The target is the protein with UniProt accession B1L550, or possibly one domain of it. Its site combines the face of a helix with neighbouring strands and loops whose backbone is open to hydrogen bonding.

Target sequence: MRLPEELLERARDIHSEAPSHRIKLDRVGSFGLKVPVEFKGFLLLAEADVWVSLPEGRRGVDLSRQVEAIYELSNPPKDPFSLCREAAISLLEKLNYADSSGVSIRFDAPLQDGESLKYYGVEISSIASDEIINKIRVEILGMTACPCTAELIRAYKSSEIAATHTQRSLGILEVSTKAEHPDPDKLASIIERAMSSPLRTYTKRPDEGGLVIRSLSNARLAEDVVREMIHLFLEEFGHLPEDTHILAAVRSMESVHMHDIYAERSFSLDEIRKEISSH

Starting minibinder, 98 residues: SEEEAERLADEFRELAERLGYDEIEVTREGNRFTVEAERNGVRVRITVTRDGEEIRVTVEIEKDGKRIRFEYRFTSPEYLEKILKEIERIIRLFLEEE

Computed backbone of the complex, before any changes:
């Protein structure tokens, strides 16, 4: 059922009124939108949130215009990073009463794994005002092997026998920058290279054995996984603005414990460079 | 290289021409090239800077007293076509009145 459009002339425009309480709002928007994106030739279903700021003198936001703006830009499906940045700018331009806008997009990114695929988590955002701030969070599972237990078993057994517990560990890189979003595949690669071994979608026994041997040969503390992630990040993304903010973290689901181990470091590029150069 | 920054400035001049700008100013100050243009009340300034191996592209767009600034930083020229297309789409959002 569609109501007559002539009613618009008789109805108050509630959104453009001043509110009873003149209080600005930081985020007013539509959350949980389903949007199609194209990533490396894959058509993926992503989830998006869109919002704008609301000044103290305006009662409401034109929410349907927010939704239209992102859906117009998502047809035909395109790169989620371009979509995120373009939508944030479009919202700010189209809803001219706002001081800022924001878009976030979440999807599972495919990654080639031999003749198969595996997936890792990506969440991106763009916050636009007189500047744009772009954020990306990448999460991917890897394998870690405990060096402490490995050393103890080596001391008990001959050096010909290597054993330790192995487990899945979740690696996290989060980057907030004024430049464009970093490539998520590069971030995922940094995380996987910092681990003892990558995880596979499936393996056959000879390949599985090799994976385990690799992880034992690259046993690392969770703390050292985080340190290696930072080292590799600086090699790849040291060109980003100096005020770029990074979080590097690992959550290890230790196979011999009832609990997880967690290690984390957050820093800006200028902060970490000063720290490294002082030693 | 120096040649990459100069070629990029030419690409952005051509981008402005494709968007209908006809008074386009290109200036050089050392390792920095600036492309400036205005059409229908939409002012654009694109600054291309080469700093070692890094190429930095800064875009400023102004319409109706509101300004937005964003940037790209890269060391590999393979992203140029994508960056050009994205910047063109963004500027077109400001040029179109709906």
């Amino acid at each position: 059922m569609r109501l007559p459009e002539e009613l618009l002339e008789r109805a108050r425009d509630i959104h453009s009124e001043a509110p009873s309480h003149r209080i600005k709002l930081d985020r007013v928007g539509s959350f949980g939108l389903k949007v199609p994106v194209e990533f490396k030739g894959f058509l993926l279903l992503a989830e998006a949130d869109v919002w704008v700021s609301l000044p103290e003198g305006r009662r409401g936001v034109d929410l349907s215009r927010q939704v239209e703006a992102i859906y117009e830009l998502s047809n035909p499906p395109k790169d989620p990073f371009s979509l995120c940045r373009e939508a944030a700018i479009s919202l700010l331009e189209k809803l001219n009463y706002a001081d800022s806008s924001g878009v976030s997009i979440r999807f599972d990114a495919p990654l080639q794994d031999g003749e198969s695929l595996k997936y890792y988590g990506v969440e991106i955002s763009s916050i636009a005002s007189d500047e744009i701030i772009n954020k990306i969070r990448v999460e991917i599972l890897g394998m870690t092997a405990c060096p402490c237990t490995a050393e103890l078993i080596r001391a008990y057994k001959s050096s010909e026998i290597a054993a330790t517990h192995t487990q899945r560990s979740l690696g996290i890189l989060e980057v907030s920058t004024k430049a464009e979003h970093p490539d998520p595949d590069k971030l995922a690669s940094i995380i996987e290279r910092a681990m003892s071994s990558p995880l596979r979608t499936y393996t056959k026994r000879p390949d599985e054995g090799g994976l385990v041997i690799r992880s034992l040969s690259n046993a690392r503390l969770a703390e050292d996984v985080v340190r290696e992630m930072i080292h590799l990040f600086l090699e790849e993304f040291g060109h980003l603005p100096e005020d770029t903010h990074i979080l590097a973290a690992v959550r290890s689901m230790e196979s011999v414990h009832m609990h997880d181990i967690y290690a984390e470091r957050s820093f800006s590029l200028d902060e970490i460079r000063k720290e490294i150069s002082s030693h | 290289s120096e040649e990459e920054a100069e070629r990029l400035a030419d690409e952005f001049r051509e981008l402005a021409e494709r968007l209908g700008y006809d008074e386009i100013e290109v200036t050089r100050e050392g390792n920095r090239f600036t492309v400036e243009a205005e059409r229908n009340g939409v002012r654009v300034r694109i600054t291309v800077t080469r700093d070692g191996e890094e190429i930095r592209v800064t875009v400023e767009i102004e319409k109706d007293g509101k300004r937005i600034r964003f940037e790209y930083r890269f060391t590999s020229p393979e992203y140029l076509e994508k960056i050009l297309k994205e910047i063109e789409r963004i500027i077109r959002l400001f040029l179109e009145e709906e």

The binder docks mainly through strand 5 and helix 2. Its I68, F70, I90 and F94 gather around target I89, while strand 5 pairs with the backbone of target D130, I132 and E180. Every structure and outcome here is computed, and none rests on a binding measurement. Each mutant is compared with the reference, the best design up to that point.

Problem: What does L93H do in binder helix 2?

Solution: It is predicted to be damaging. Leucine rests against target S90, whereas histidine only grazes L73, E86, S90 and E93. The weaker packing probably outweighs new contacts elsewhere, such as a salt bridge from binder E98 to target K94.

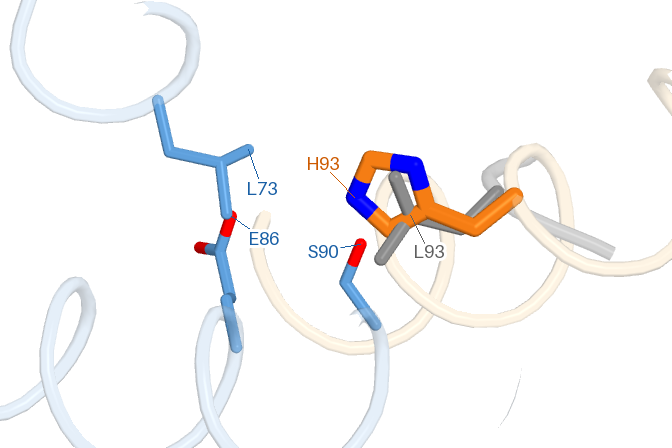
L93H beside target L73, E86 and S90, with the old side chain gray, the new one orange and target residues blue. Each close-up shows one of several predicted models, with close polar atoms joined by dashes; the text counts only contacts that most of the models share.

Problem: How does the binder fare with F74V+Y79E+I83V, spanning strand 5 and helix 2?

Solution: The combination is predicted to be neutral, and the reference stays. Binder F74 and Y79 only brush target H239 and D183, respectively, and none of the new side chains holds a contact, so little seems to be at stake.

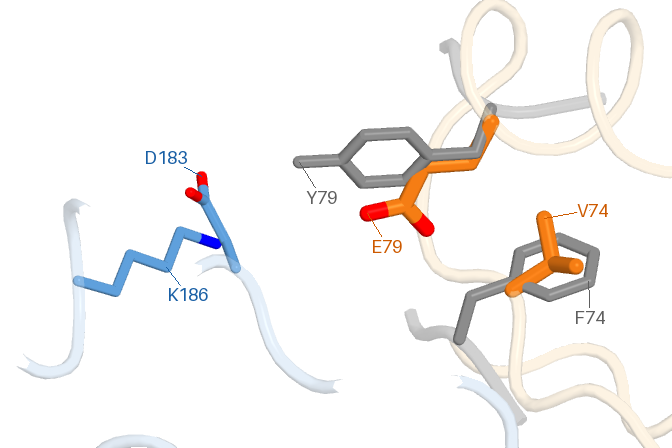
Y79E and F74V, with target D183 and K186.

Problem: What about Y79E+I83A, both in binder helix 2?

Solution: This mutant ranks lower. Neither new residue engages the target, so the contacts offer no clear cause. Since Y79E is tolerated in the previous combination, alanine at 83 may be too small to support the helix's packing.

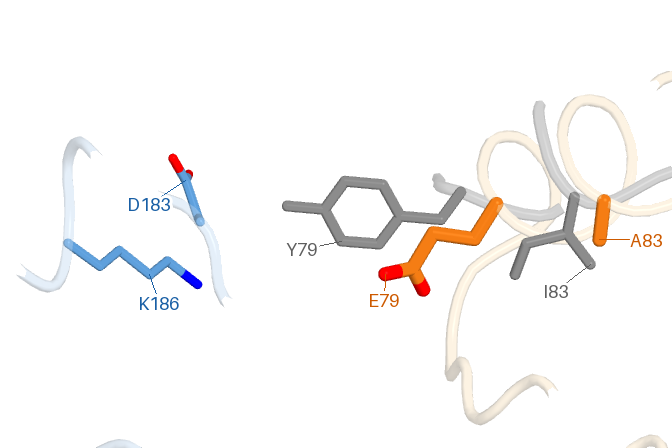
Y79E and I83A, with target D183 and K186.

Problem: What follows from A5L+Y79K, in binder helices 1 and 2?

Solution: The pair is predicted to be advantageous and becomes the reference. Binder K79 trades tyrosine's glancing contact with target D183 for a salt bridge to E180, suggesting that a positive charge suits this acidic spot. Binder E71 also gains packing against target K178. L5 lies off the interface, but its share cannot be separated.

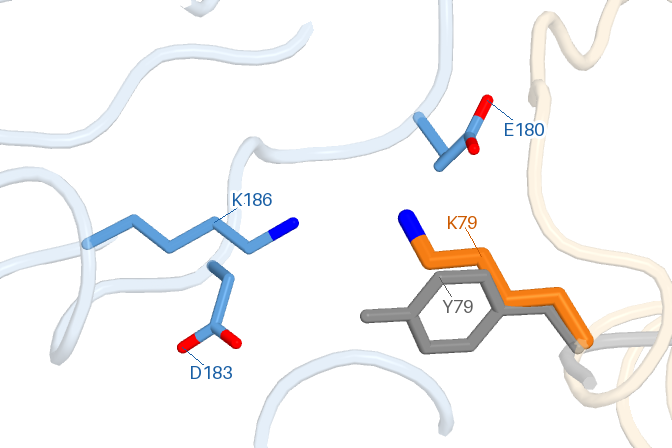
Y79K with target E180, D183 and K186.

Problem: Does L5A+V42I+L95A, in binder helix 1, strand 3 and helix 2, matter?

Solution: It brings a large predicted loss. None of these positions holds a target contact before or after, though binder E71 loses its packing on target K178. Trimming leucines to alanine may loosen the binder's own core.

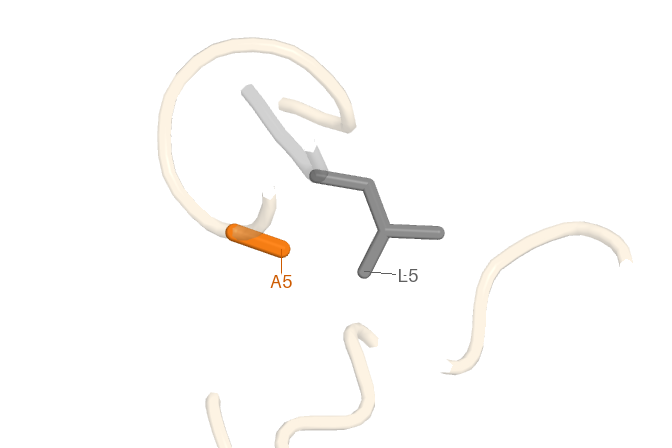
L5A, with no target residue close enough to draw.

Problem: What happens with K66M+R67K+R73M+F94N, in binder strand 5 and helix 2?

Solution: The mutant ranks far lower, and cannot be placed reliably on the target. In the reference, binder K66 and R73 hydrogen-bond to the backbone of target N96 and H239, R67 skims S129 and D130, and F94 covers I89 and E93. Removing hydrogen-bond donors and an aromatic ring plausibly undermines docking, but no substitution can be singled out.

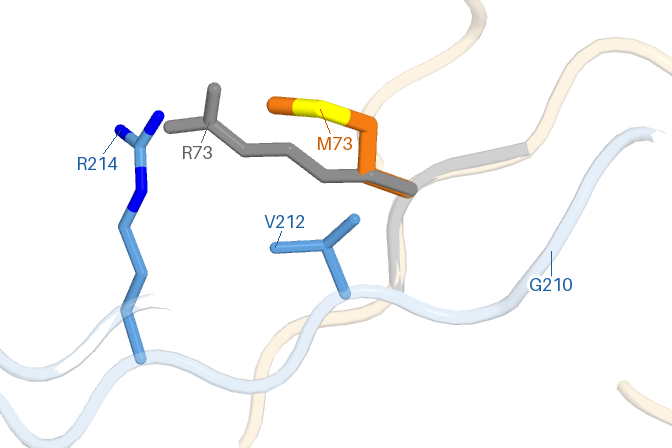
R73M, with the old binder laid onto the new pose and target G210, V212 and R214 drawn.

Problem: How does V44I+K66R+E71L+R73V+T75D, centred on binder strand 5, compare?

Solution: It ranks slightly higher and is carried forward. Binder R66 keeps lysine's hydrogen bond to the backbone of target N96, adds bonds to those of L92 and A98, and leans on L92, as arginine's broad donor group allows. Binder L71 preserves packing on target K178 and A179, V73 lies against H239 in place of arginine's hydrogen bond, and both retain backbone bonds to E180. I44 and D75 make no steady target contact, and the credit remains shared.

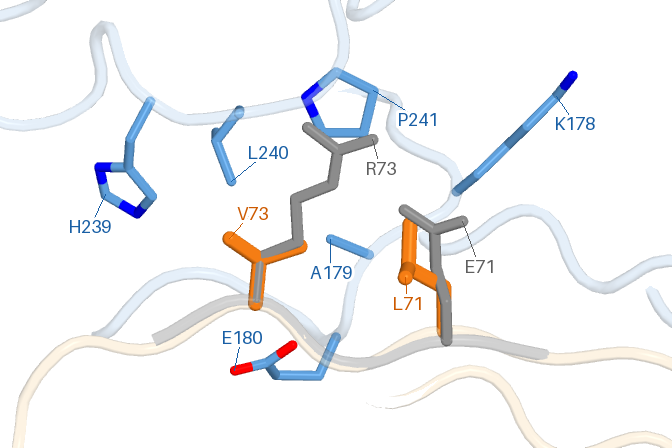
R73V and E71L among target K178, A179, E180, H239 and P241.

Problem: What comes of F12I+L71M+D75V, in binder helix 1, strand 5 and the following loop?

Solution: It is predicted to be tolerated, without displacing the reference. Binder M71 still meets target K178 but loses A179 and the backbone pairing with E180, and binder R69 loses a salt bridge to target E131. Positions 12 and 75 stay off the interface. Why these losses cost so little is unclear.

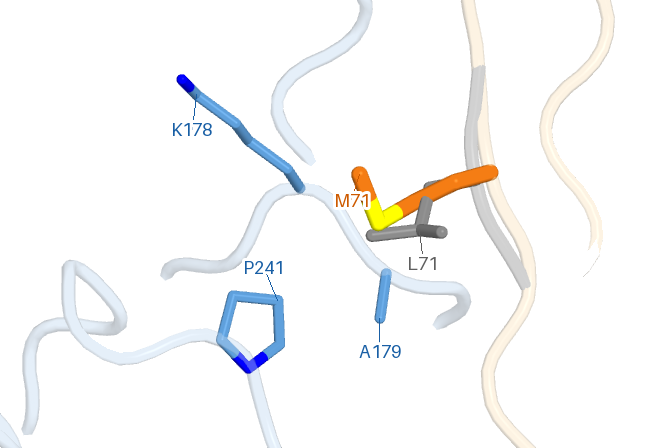
L71M with target K178, A179 and P241.

Problem: How does the binder respond to L93Y alone?

Solution: Tyrosine is predicted to be deleterious. It keeps leucine's packing on target S90, reaches L73 and hydrogen-bonds to E86, so its own contacts do not explain the result. The rigid ring may shift the docking, and binder R69 now sits near the like-charged target K178.

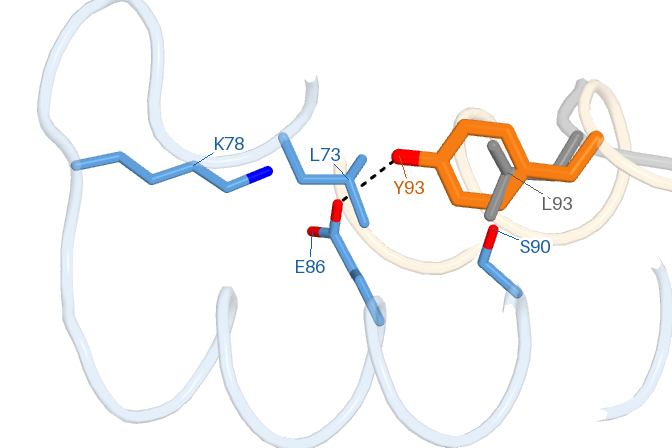
L93Y with target L73, K78, E86 and S90.

Problem: And what of L71M+L93M, in binder strand 5 and helix 2?

Solution: The ranking is about level, so the reference holds. Binder M93 spreads from target S90 to L73 and E86, while M71 keeps the backbone pairing with E180 but gives up packing on K178 and A179. A flexible chain may fit position 93 more easily than a ring, although opposing effects could be cancelling.

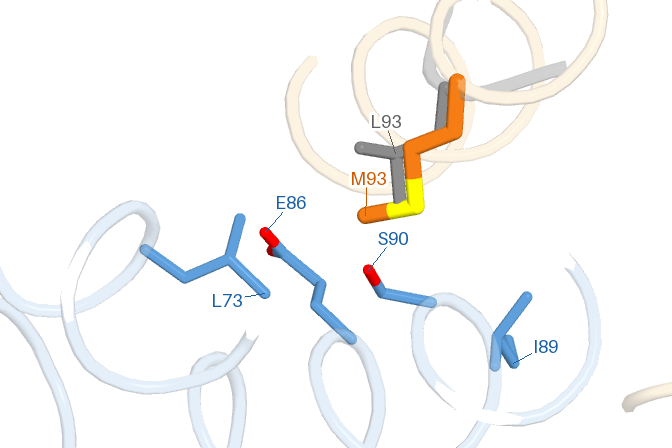
L93M with target L73, E86, I89 and S90.

Problem: What is the effect of D75T+K85E, in the binder's loop and helix 2?

Solution: It is predicted to be neutral and is not kept. Neither original residue has a steady partner on the target; T75 now just brushes target H239, and E85 remains free. These charges seem to matter little here.

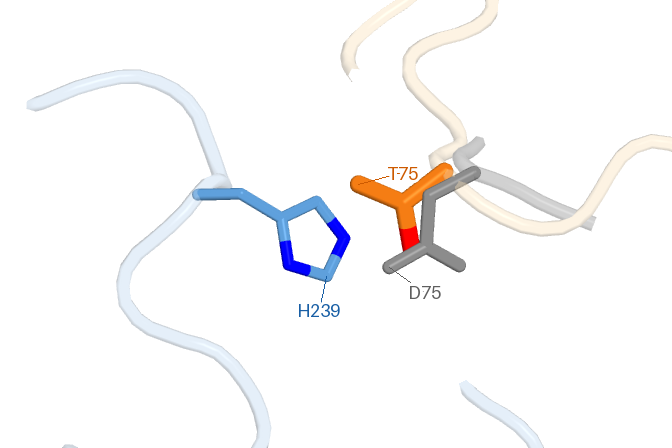
D75T beside target H239.

Problem: Where does V57I+E98R, in binder strand 4 and at the C-terminus, rank?

Solution: A slight predicted gain makes it the reference. Binder E98 has no lasting target contact, whereas R98 forms a salt bridge with target E93, hydrogen-bonds to its backbone and rests on N96. This charge pairing is a plausible cause, though I57, away from the target, could contribute through the fold.

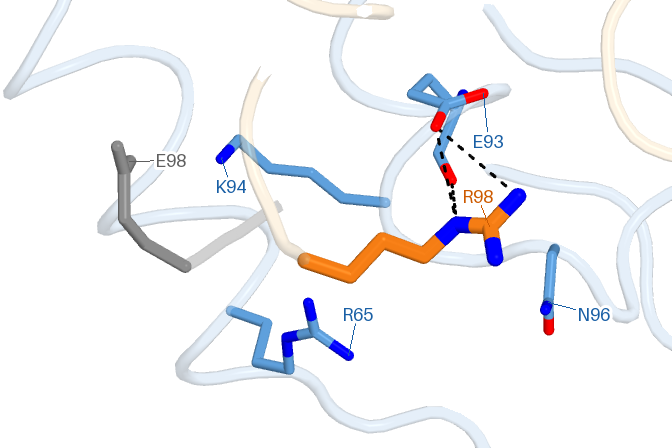
E98R, with the old binder laid onto the new pose and target R65, E93, K94 and N96 drawn.

Problem: What does F12I+I83Y+L93M do to the binder's helices?

Solution: It is predicted to be severely damaging, and no dependable docked arrangement emerges. In the reference, binder F12 is off the interface, I83 grazes target E180 and L93 sits on S90. F12I and L93M each appear in tolerated mutants, so suspicion falls on the bulky Y83 or on the combination.

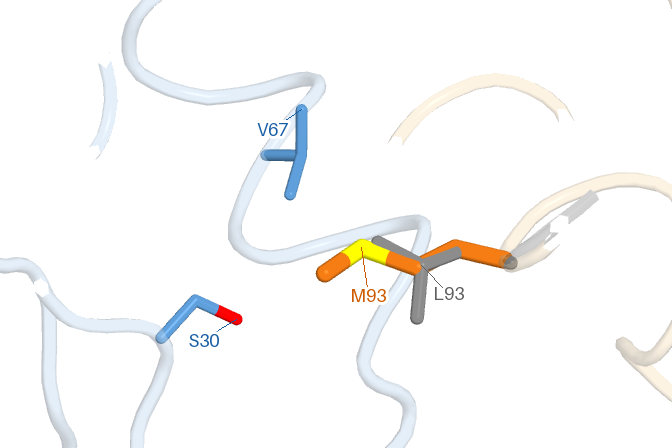
L93M, with the old binder laid onto the new pose and target S30 and V67 drawn.

Problem: What if the binder returns to its starting residues through I57V+D75T+R98E?

Solution: The mutant ranks slightly lower. Binder E98 loses arginine's hold on target E93 and N96, while positions 57 and 75 lack steady target contacts either way. This fits a modest benefit from R98 without isolating it.

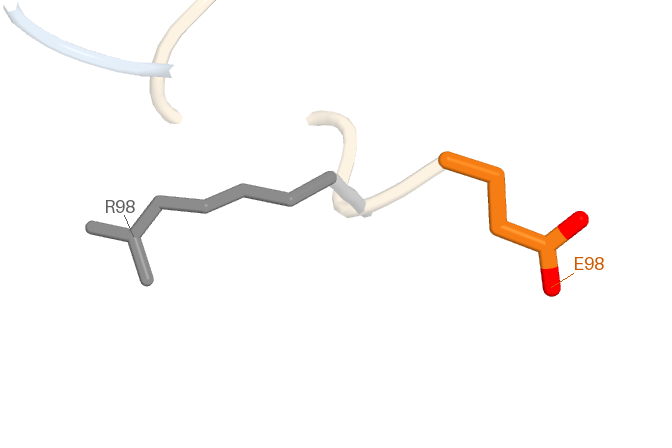
R98E, with the old binder laid onto the new pose and no target residue close enough to draw.

Problem: How does R67N+F74R, in binder strand 5, turn out?

Solution: The result is a predicted loss, and the reference stays. Binder N67 skims target S129 and D130 much as arginine does, and R74 loses phenylalanine's faint touch on E180. The harm may be indirect, since binder V73 leaves target A179 and H239, R66 loses its bond to L92, and K79 comes near the positive target K186.

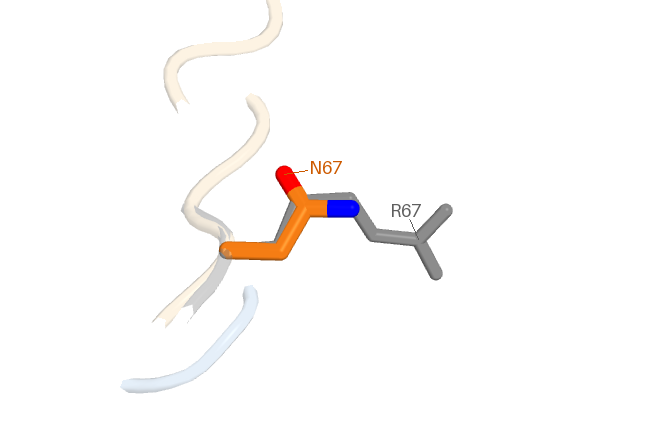
R67N, with no target residue close enough to draw.

The best design overall carries A5L+V44I+V57I+K66R+E71L+R73V+T75D+Y79K+E98R. It ranks far higher than the start, and its interface is predicted with confidence.

Final sequence: SEEELERLADEFRELAERLGYDEIEVTREGNRFTVEAERNGVRIRITVTRDGEEIRITVEIEKDGRRIRFLYVFDSPEKLEKILKEIERIIRLFLEER

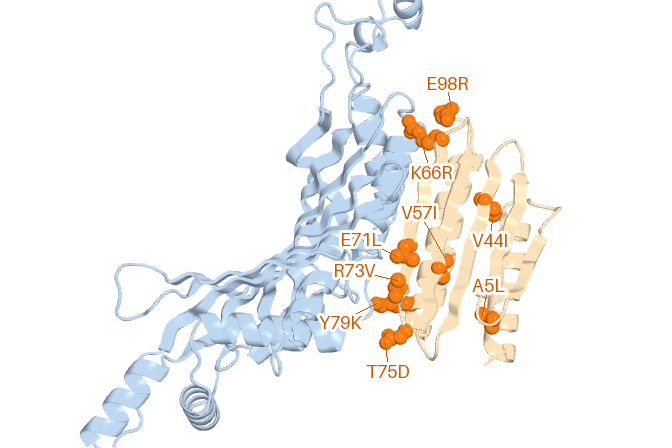
The final complex, with the target pale blue, the binder pale orange and side chains that differ from the start as orange spheres.

The predictions favor a binder that covers target I89 and I132 with a hydrophobic cluster, here I68, F70, I90 and F94, and pairs a strand with the backbone of target D130 and E180. Along that strand, nonpolar L71 and V73 suit target K178, A179 and H239. Around the cluster, they favor arginine at binder 66 for the backbone of target L92, N96 and A98, positive residues at 63 and 98 for target E93, and binder E86 and R89 opposite target R85 and E86. Lysine at binder 79 comes with a predicted gain, although its salt bridge to target E180 is absent from the final model.

Binder position 93 does well with leucine, and possibly methionine, while histidine and tyrosine rank lower. The predictions also counsel against replacing F94 and the strand's hydrogen-bond donors together. Finally, on the evidence of combined substitutions only, they favor keeping substantial aliphatic side chains at binder 5, 83 and 95, and avoiding alanine there or tyrosine at 83.